Client: The target is an EthD family reductase from a Dehalococcoidia bacterium: MIKVIGIFKKPATMNVEEFRAWMLETHAPLARKLPGQSKYVVSLTIGAPEQVPRYDCVGEIWFEDQSTLQKALESREMAEGLRDTQSHNVDVAIVFTEEHVIP

The starting design is a 92-residue minibinder: QEEEEEEKIESLILFFRFILQSFSQQFQKPQREEAKELEKLVKEGPKDPKGIDKLEKKLEKLSEKMSPNSKFLPNLFKRLIKGMRKVLEKLQ

Predicted starting complex, target first:
């Protein structure tokens, strides 16, 4: 099981409310279209209203294996999502992980 | 048909750039300079087989410095470059 983790930092041009709206109403629907994903979870940072968090969101997408992941990464849906993220100047770091569930 | 292939290579270039940018910030030693050079070549967009050969050569150098940590990224980048080569061969 491979998990792709996106770590997001909102740009200075967005406030928290605008970033949350973009994430839930624009980005997540696009990312949900990626072929071969078995699960998708978006986690928004919790904090006090006046805090400036280091990161604003963590997205997690599960794929069964590397072949399935590779097809998603090369898909039109992936390109569409990345173009949208770039157009909003949202900073994202992508981490590829091998998931190990600890009993 | 030709528009479809051009869209495909643009998509591969865009993804390749995002992955390199994401990981270049995590490189600290000689890998960072190699990753920056590779990113520059990808951003320029290879237009012919010679440009693809250049990408492969730079990837090999970066991969030699990455092997101890993971084979996943070198293999991913190899597949992306192979995909770019196939698309360029069709566009001729």
């Amino acid at each position: 099981m491979i998990k792709v983790i996106g770590i997001f930092k909102k740009p200075a041009t967005m406030n928290v409310e605008e970033f949350r709206a973009w994430m839930l109403e624009t980005h997540a629907p696009l990312a949900r279209k990626l072929p071969g994903q078995s699960k998708y979870v978006v986690s928004l940072t919790i904090g006090a209203p006046e805090q400036v968090p280091r990161y604003d969101c963590v997205g997690e997408i599960w794929f069964e294996d590397q072949s399935t992941l590779q097809k998603a990464l090369e898909s039109r849906e992936m390109a569409e999502g990345l173009r949208d993220t770039q157009s909003h100047n949202v900073d994202v770091a992508i981490v590829f992980t091998e998931e190990h569930v600890i009993p | 048909q030709e528009e479809e292939e051009e869209e495909k290579i643009e998509s591969l270039i865009l993804f390749f750039r995002f992955i390199l940018q994401s990981f270049s910030q995590q490189f600290q030693k000689p890998q960072r300079e190699e990753a920056k050079e590779l990113e520059k070549l990808v951003k320029e967009g290879p237009k012919d087989p010679k440009g693809i050969d250049k990408l492969e050569k730079k990837l090999e150098k970066l991969s030699e410095k990455m092997s101890p940590n993971s084979k996943f990224l070198p293999n991913l980048f190899k597949r992306l470059i192979k995909g770019m080569r196939k698309v360029l061969e069709k566009l001729q």

How does it sit?

Consultant: All structures and outcomes here come from computation, not measurement. Binder helix 1 lies across target helix residues, including Met78 and Leu82, and strand residues Val92, Ile94 and Phe96. Helix 4 covers the target's Gln66, Leu69, Gln70 and Phe96. Mutations always refer to the binder, and their contact partners to the target.

Client: What about Leu73→Asp + Leu80→Phe? Binder Leu73 rests on Phe96; Leu80 grazes Gln70 and Glu74.

Consultant: This variant is predicted to be damaging. No reliable pose emerges, but a charge beside Phe96 is a plausible cause.

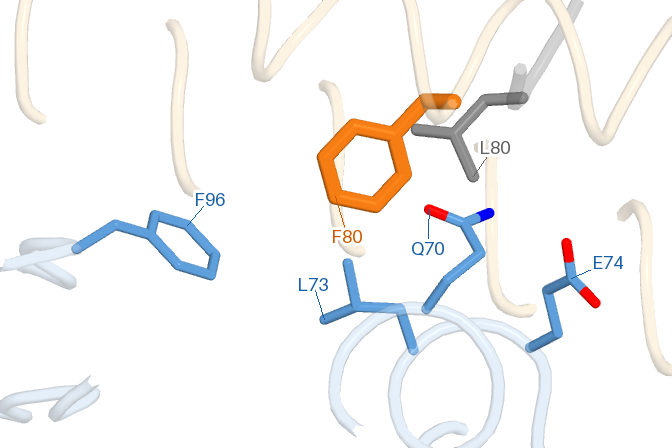
Leu80→Phe near target Leu73 and Glu74, with the old side chain gray, the new orange and target residues blue. Here and below, any dashes link polar atoms that lie close in one sampled model; the text counts only contacts that most of the models share.

Client: And Leu14→Phe + Arg79→Asn? Leu14 touches Leu82 and Arg83; Arg79 touches Gln70.

Consultant: The pair is predicted to be tolerated, without gain, so the parent, our best design so far, stays. Phe14 adds Gln86 and Asn79 keeps Gln70, while binder Ser22 loses a hydrogen bond, perhaps offsetting the extra packing.

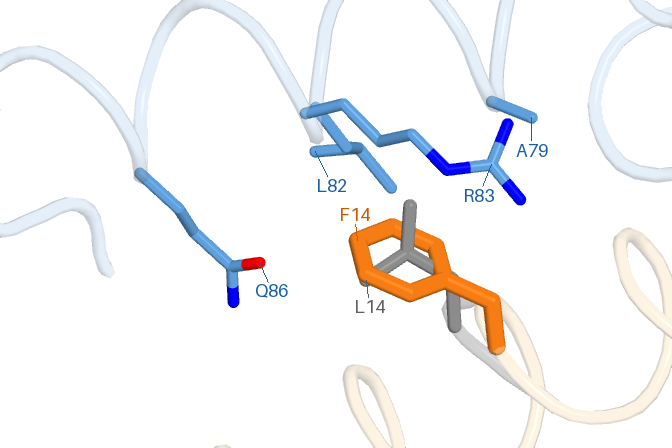
Leu14→Phe beside target Leu82, Arg83 and Gln86.

Client: Phe15→Leu + Arg79→Thr? Phe15 sits against target Leu73, Met78 and Leu82.

Consultant: Predictions show little change. Both replacements keep their partners, suggesting that position 15 needs no aromatic ring.

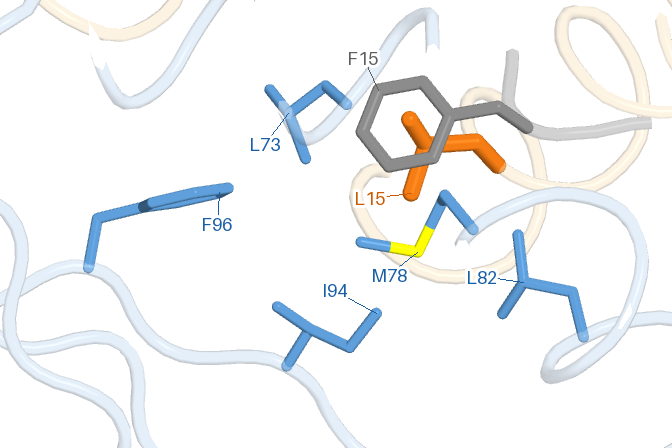
Phe15→Leu among target Leu73, Met78 and Leu82.

Client: Phe72→Ser + Arg79→His? Phe72 covers Gln66, Leu69 and Phe96.

Consultant: That is predicted to be damaging. The binder's placement becomes uncertain; small, polar serine probably cannot cover this largely hydrophobic patch.

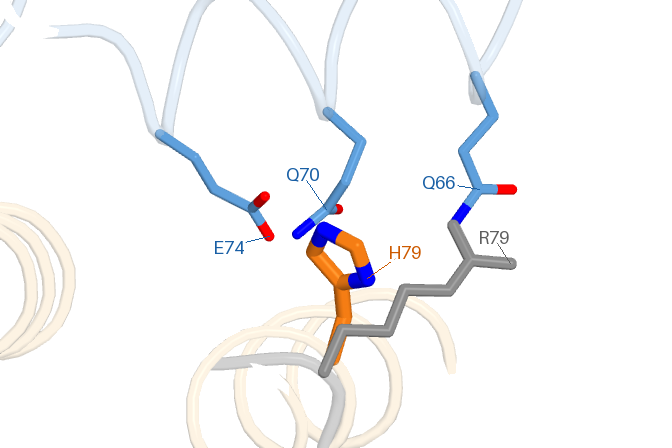
Arg79→His, laid onto the parent's pose, near target Gln66, Gln70 and Glu74.

Client: How about Ser11→Asp + Ser22→Asn + Arg32→Lys? Ser11 brushes Ala79 and Arg83, Ser22 hydrogen-bonds to Ile94's backbone, and Arg32 has no lasting partner.

Consultant: This is predicted to be strongly advantageous and becomes the parent. Asp11 forms salt bridges with Arg76 and Arg83, and binder Glu7 also pairs with Arg76. Asn22 keeps the hydrogen bond and adds packing against Ile94; Lys32 stays unengaged. Charge pairing likely helps, though no mutation is isolated.

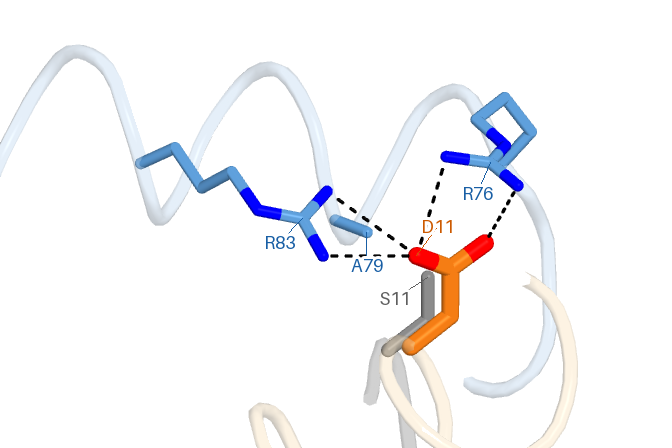
Ser11→Asp beside target Arg76, Ala79 and Arg83.

Client: Glu7→Lys + Phe72→Trp? Glu7 has that salt bridge, and Phe72 now also reaches Ile2.

Consultant: The prediction is strongly damaging. Lys7 puts positive charge beside Arg76, presumably repelling it, and Trp72 loses Ile2 and a backbone hydrogen bond to Gln66.

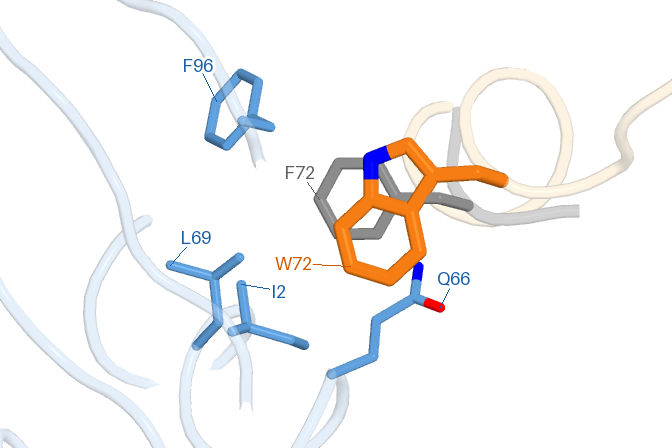
Phe72→Trp among target Ile2, Gln66, Leu69 and Phe96.

Client: Leu14→Tyr + Arg79→Trp? Leu14 meets Ala79, Leu82 and Arg83; Arg79 touches Gln70 and hydrogen-bonds to target Ser67.

Consultant: Together they are predicted to be strongly damaging. Tyr14 hydrogen-bonds to Gln86 but leaves Ala79 and Arg83, while Trp79 loses Ser67. The bulkier pair may fit poorly.

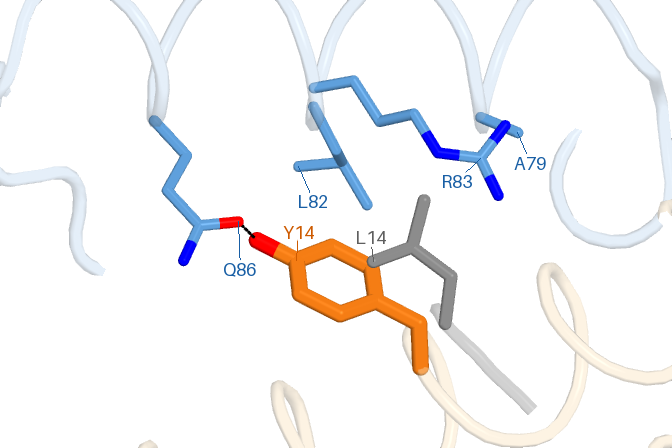
Leu14→Tyr near target Ala79, Leu82, Arg83 and Gln86.

Client: Lys8→His + Phe23→Leu? Lys8 hydrogen-bonds to Glu74's backbone, and Phe23 leans on Phe96.

Consultant: This variant is predicted to be damaging. His8 only skims the target and Leu23 loses steady contact, suggesting that both lack the reach.

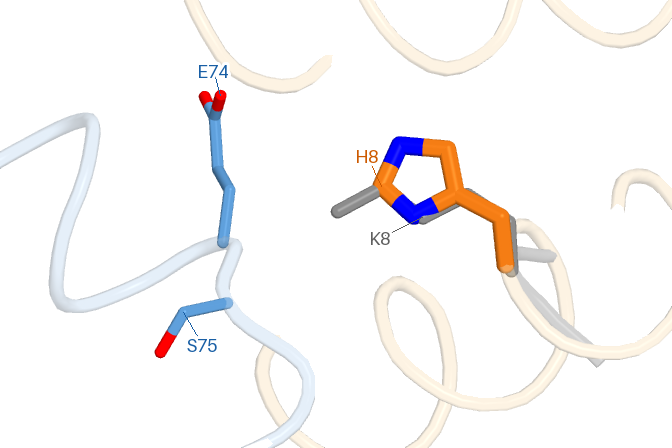
Lys8→His beside target Glu74 and Ser75.

Client: Glu7→Tyr + Phe18→Val + Gln26→Asn? Glu7 pairs with Arg76, Phe18 spans Leu82, Val92 and Ile94, and Gln26 hydrogen-bonds to Ile94's backbone.

Consultant: Predictions make this strongly damaging. With no dependable pose, I can only infer that disturbing charge pairing, packing and hydrogen bonding together costs too much.

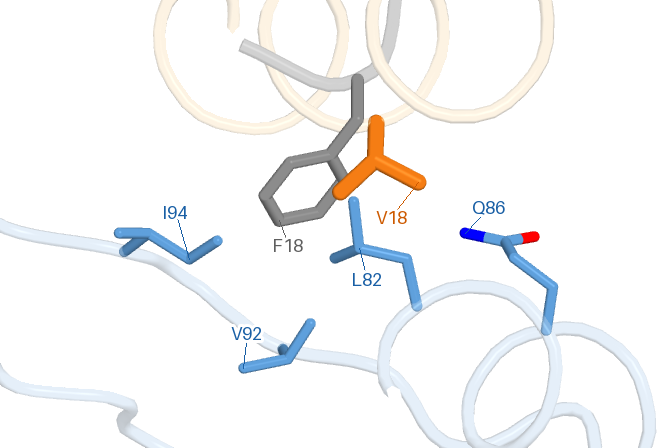
Phe18→Val near target Leu82, Val92 and Ile94.

Client: Phe15→Val + Leu76→Ile? Phe15 holds its original patch; Leu76 touches Phe96, and its backbone hydrogen-bonds to Gln70.

Consultant: The pair is predicted to be strongly advantageous and is carried forward. Both keep their partners, and Ile76 adds target Leu73. Elsewhere, binder Ile19 reaches that leucine, Asn22 bonds to Val92's backbone, and Arg79 pairs with Glu74. These compact, branched side chains may let both helices settle better.

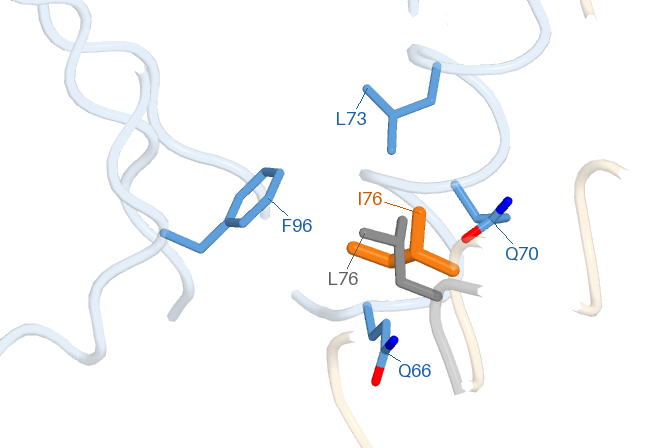
Leu76→Ile among target Gln70, Leu73 and Phe96.

Client: Val15→Met + Phe18→Met + Phe72→Leu? Val15 touches target Leu73, Met78 and Leu82; Phe18 spans Leu82, Val92 and Ile94; Phe72 meets Ile2, Gln66 and Phe96.

Consultant: That is predicted to be damaging. Met15 keeps its partners, but Met18 retains only Leu82, and Leu72 loses Ile2. The rings probably bridge surfaces these replacements cannot.

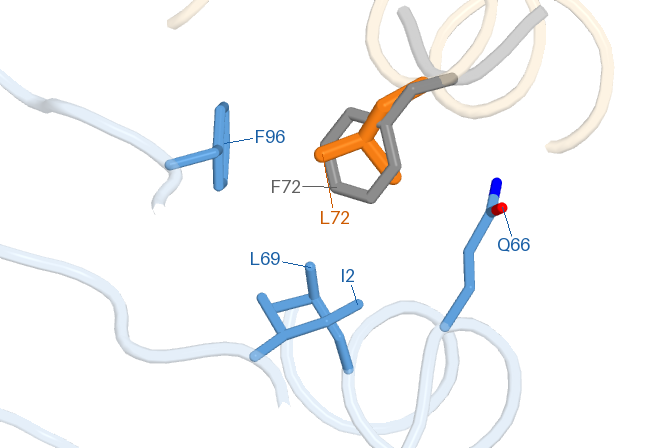
Phe72→Leu near target Ile2, Gln66 and Phe96.

Client: Asn22→Tyr + Phe72→Trp + Ile76→Tyr? Asn22 bonds to the Val92 and Ile94 backbones; Ile76 touches target Leu73 and shares Phe96 with Phe72.

Consultant: The predicted effect is strongly damaging. Tyr22 packs against the strand without those bonds, Trp72 loses Ile2, and Tyr76 loses Gln70 and Phe96. Three enlargements may crowd the interface.

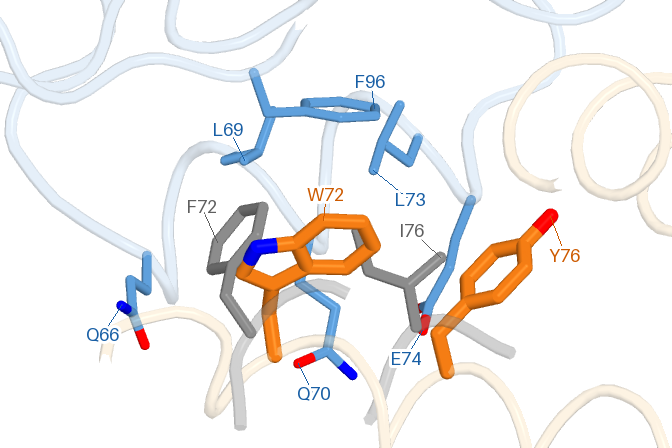
Phe72→Trp + Ile76→Tyr near target Gln70, Leu73 and Phe96, with the parent laid onto the new pose.

Client: Glu7→His + Phe72→Trp + Arg79→Asn? Glu7 and Arg79 pair with Arg76 and Glu74, respectively; Phe72 sits as before.

Consultant: These are predicted to be tolerated, leaving the parent unchanged. Both salt bridges go, but Trp72 keeps Ile2 and adds Leu69 and another hydrogen bond to Gln66, possibly compensating. Tryptophan's fit seems to depend on the accompanying mutations.

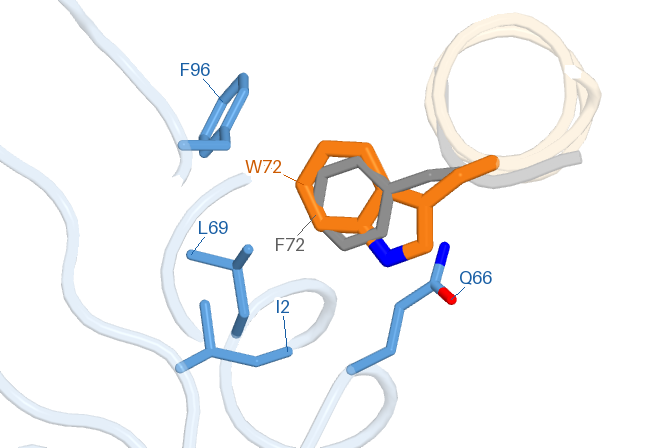
Phe72→Trp beside target Ile2, Gln66, Leu69 and Phe96.

Client: Lys29→Ala + Arg79→Asn + Leu80→Phe? Loop residue Lys29 has no regular partner, Arg79 meets Gln70 and Glu74, and Leu80 only grazes the target.

Consultant: This is predicted to be advantageous and becomes the parent. Phe80 settles against target Leu73 and Glu74, Asn79 gives up the salt bridge, and Ala29 stays unengaged. The ring plausibly fills spare space, which points to Asp73 as the earlier problem alongside Phe80.

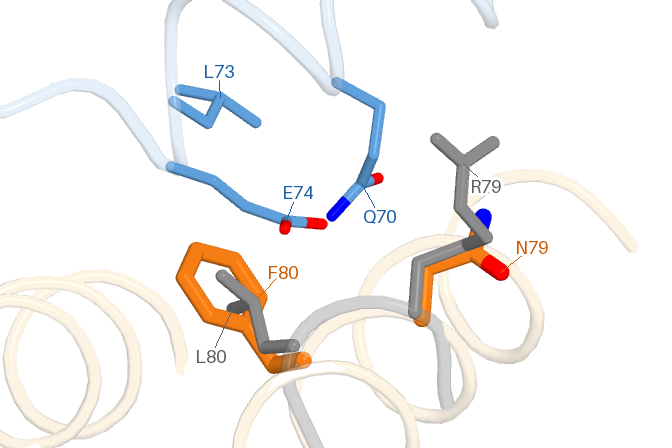
Leu80→Phe + Arg79→Asn near target Gln70, Leu73 and Glu74.

Client: Phe18→Val + Ile19→Leu + Leu73→Asp? Phe18 spans helix and strand, Ile19 touches target Leu73, and binder Leu73 touches Phe96.

Consultant: The combination is predicted to be damaging. Leu19 adds Ile94 and Phe96, but Val18 loses the strand and Asp73 leaves Phe96. The lost packing apparently outweighs the gain.

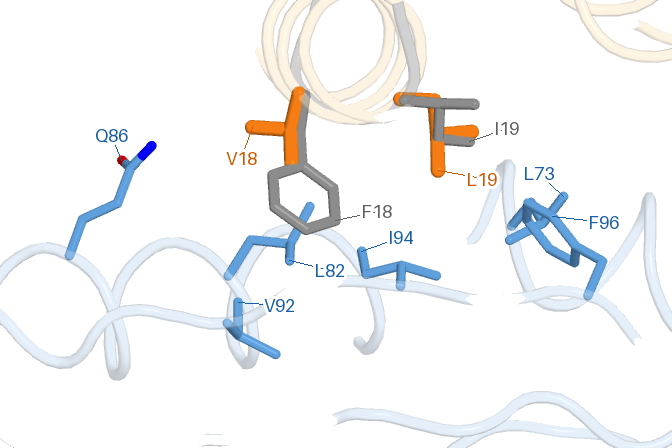
Phe18→Val + Ile19→Leu near target Leu82, Val92, Ile94 and Phe96.

Client: Leu14→Phe + Leu73→Asp? Leu14 still meets Ala79, Leu82 and Arg83, and binder Leu73 meets Phe96.

Consultant: Again the prediction is damaging. Phe14 trades Ala79 for Gln86, Asp73 leaves Phe96, and neighbouring Phe72 loses Ile2 and its bond to Gln66. Aspartate may unsettle this part of helix 4.

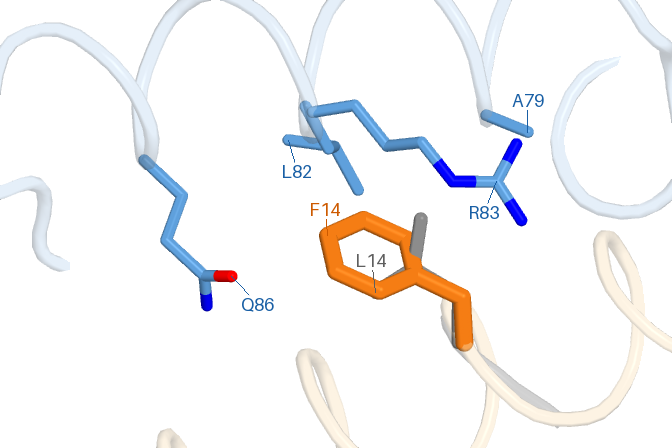
Leu14→Phe among target Ala79, Leu82, Arg83 and Gln86.

Client: Asp11→Glu + Asn22→Leu? Asp11 bridges Arg76 and Arg83; Asn22 touches Ala93 and hydrogen-bonds to Ile94.

Consultant: The pair is predicted to be tolerated but is not kept. Packing at both positions persists, while the Arg83 salt bridge and Ile94 hydrogen bond disappear. The contacts don't explain why that costs so little.

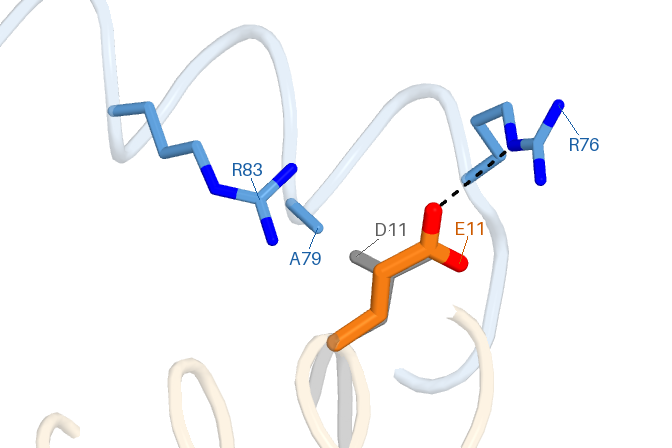
Asp11→Glu beside target Arg76, Ala79 and Arg83.

Client: Lys8→Arg + Leu14→Phe + Leu73→Asp? Lys8 bonds to Glu74's backbone, and both leucines sit as before.

Consultant: This is predicted to be damaging. Arg8 adds a salt bridge to Glu74, but the losses around binder positions 72 and 73 recur and probably dominate.

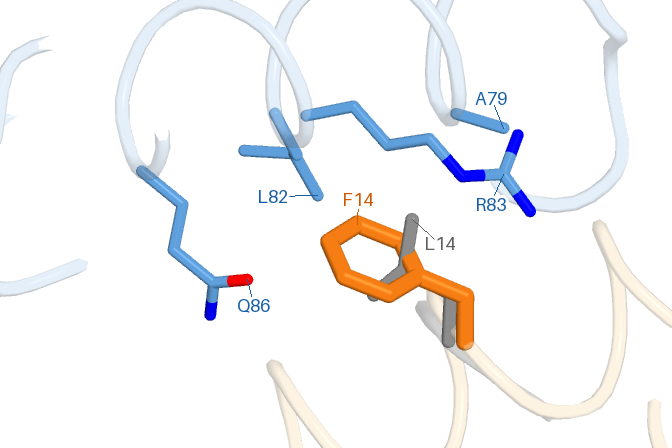
Leu14→Phe near target Leu82, Arg83 and Gln86.

Client: Lys8→Arg + Leu14→Phe + Ser67→Gly? The first two start from the same contacts; binder Ser67, in a loop, has no steady partner.

Consultant: Predictions call this tolerated, so the parent stays. Arg8 and Phe14 repeat their new contacts, and Gly67 remains unengaged. The comparison further implicates Asp73 in the previous variant.

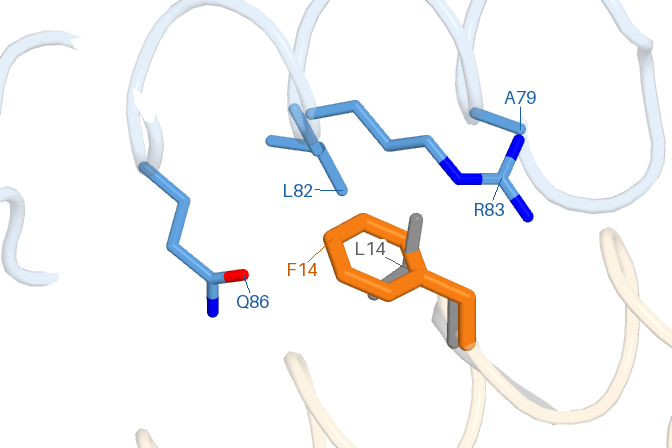
Leu14→Phe beside target Ala79, Leu82, Arg83 and Gln86.

Client: Which design is best overall?

Consultant: The one carrying Ser11→Asp + Phe15→Val + Ser22→Asn + Lys29→Ala + Arg32→Lys + Leu76→Ile + Arg79→Asn + Leu80→Phe. Its modelled interface is confident, and the set is predicted to be strongly advantageous over the start.

Its sequence is: QEEEEEEKIEDLILVFRFILQNFSQQFQAPQKEEAKELEKLVKEGPKDPKGIDKLEKKLEKLSEKMSPNSKFLPNIFKNFIKGMRKVLEKLQ

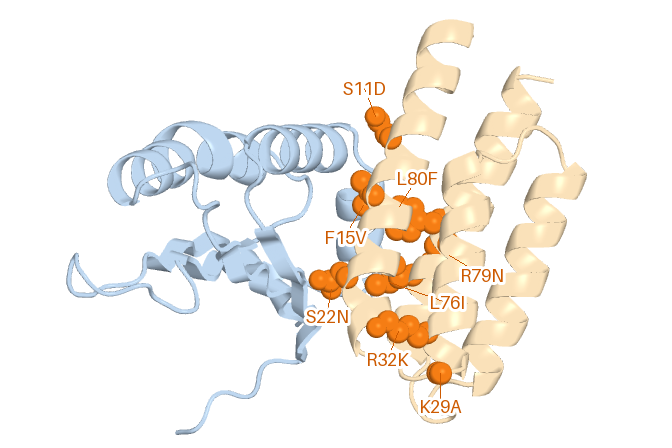
The final complex, target pale blue and binder pale orange, with side chains that differ from the start as orange spheres.

Client: So what does this target want from a binder?

Consultant: The predictions favor a hydrophobic core with polar edges. On helix 1, that means acidic residues at 7 and 11 facing the target's arginines, a long basic residue at 8 reaching Glu74, compact valine at 15, and phenylalanines at 18 and 23 covering the strand. Asn22 suits the strand's backbone, though leucine is tolerated alongside Glu11. On helix 4, they favor Phe72, Leu73 and Ile76 around target Phe96, with Phe80 against target Leu73; position 79 is more forgiving.

Because the mutations come in groups, individual effects remain inferences. Still, the predictions argue against aspartate at binder position 73, lysine facing target Arg76, smaller side chains at 18 or 72, and enlarging 22, 72 and 76 together.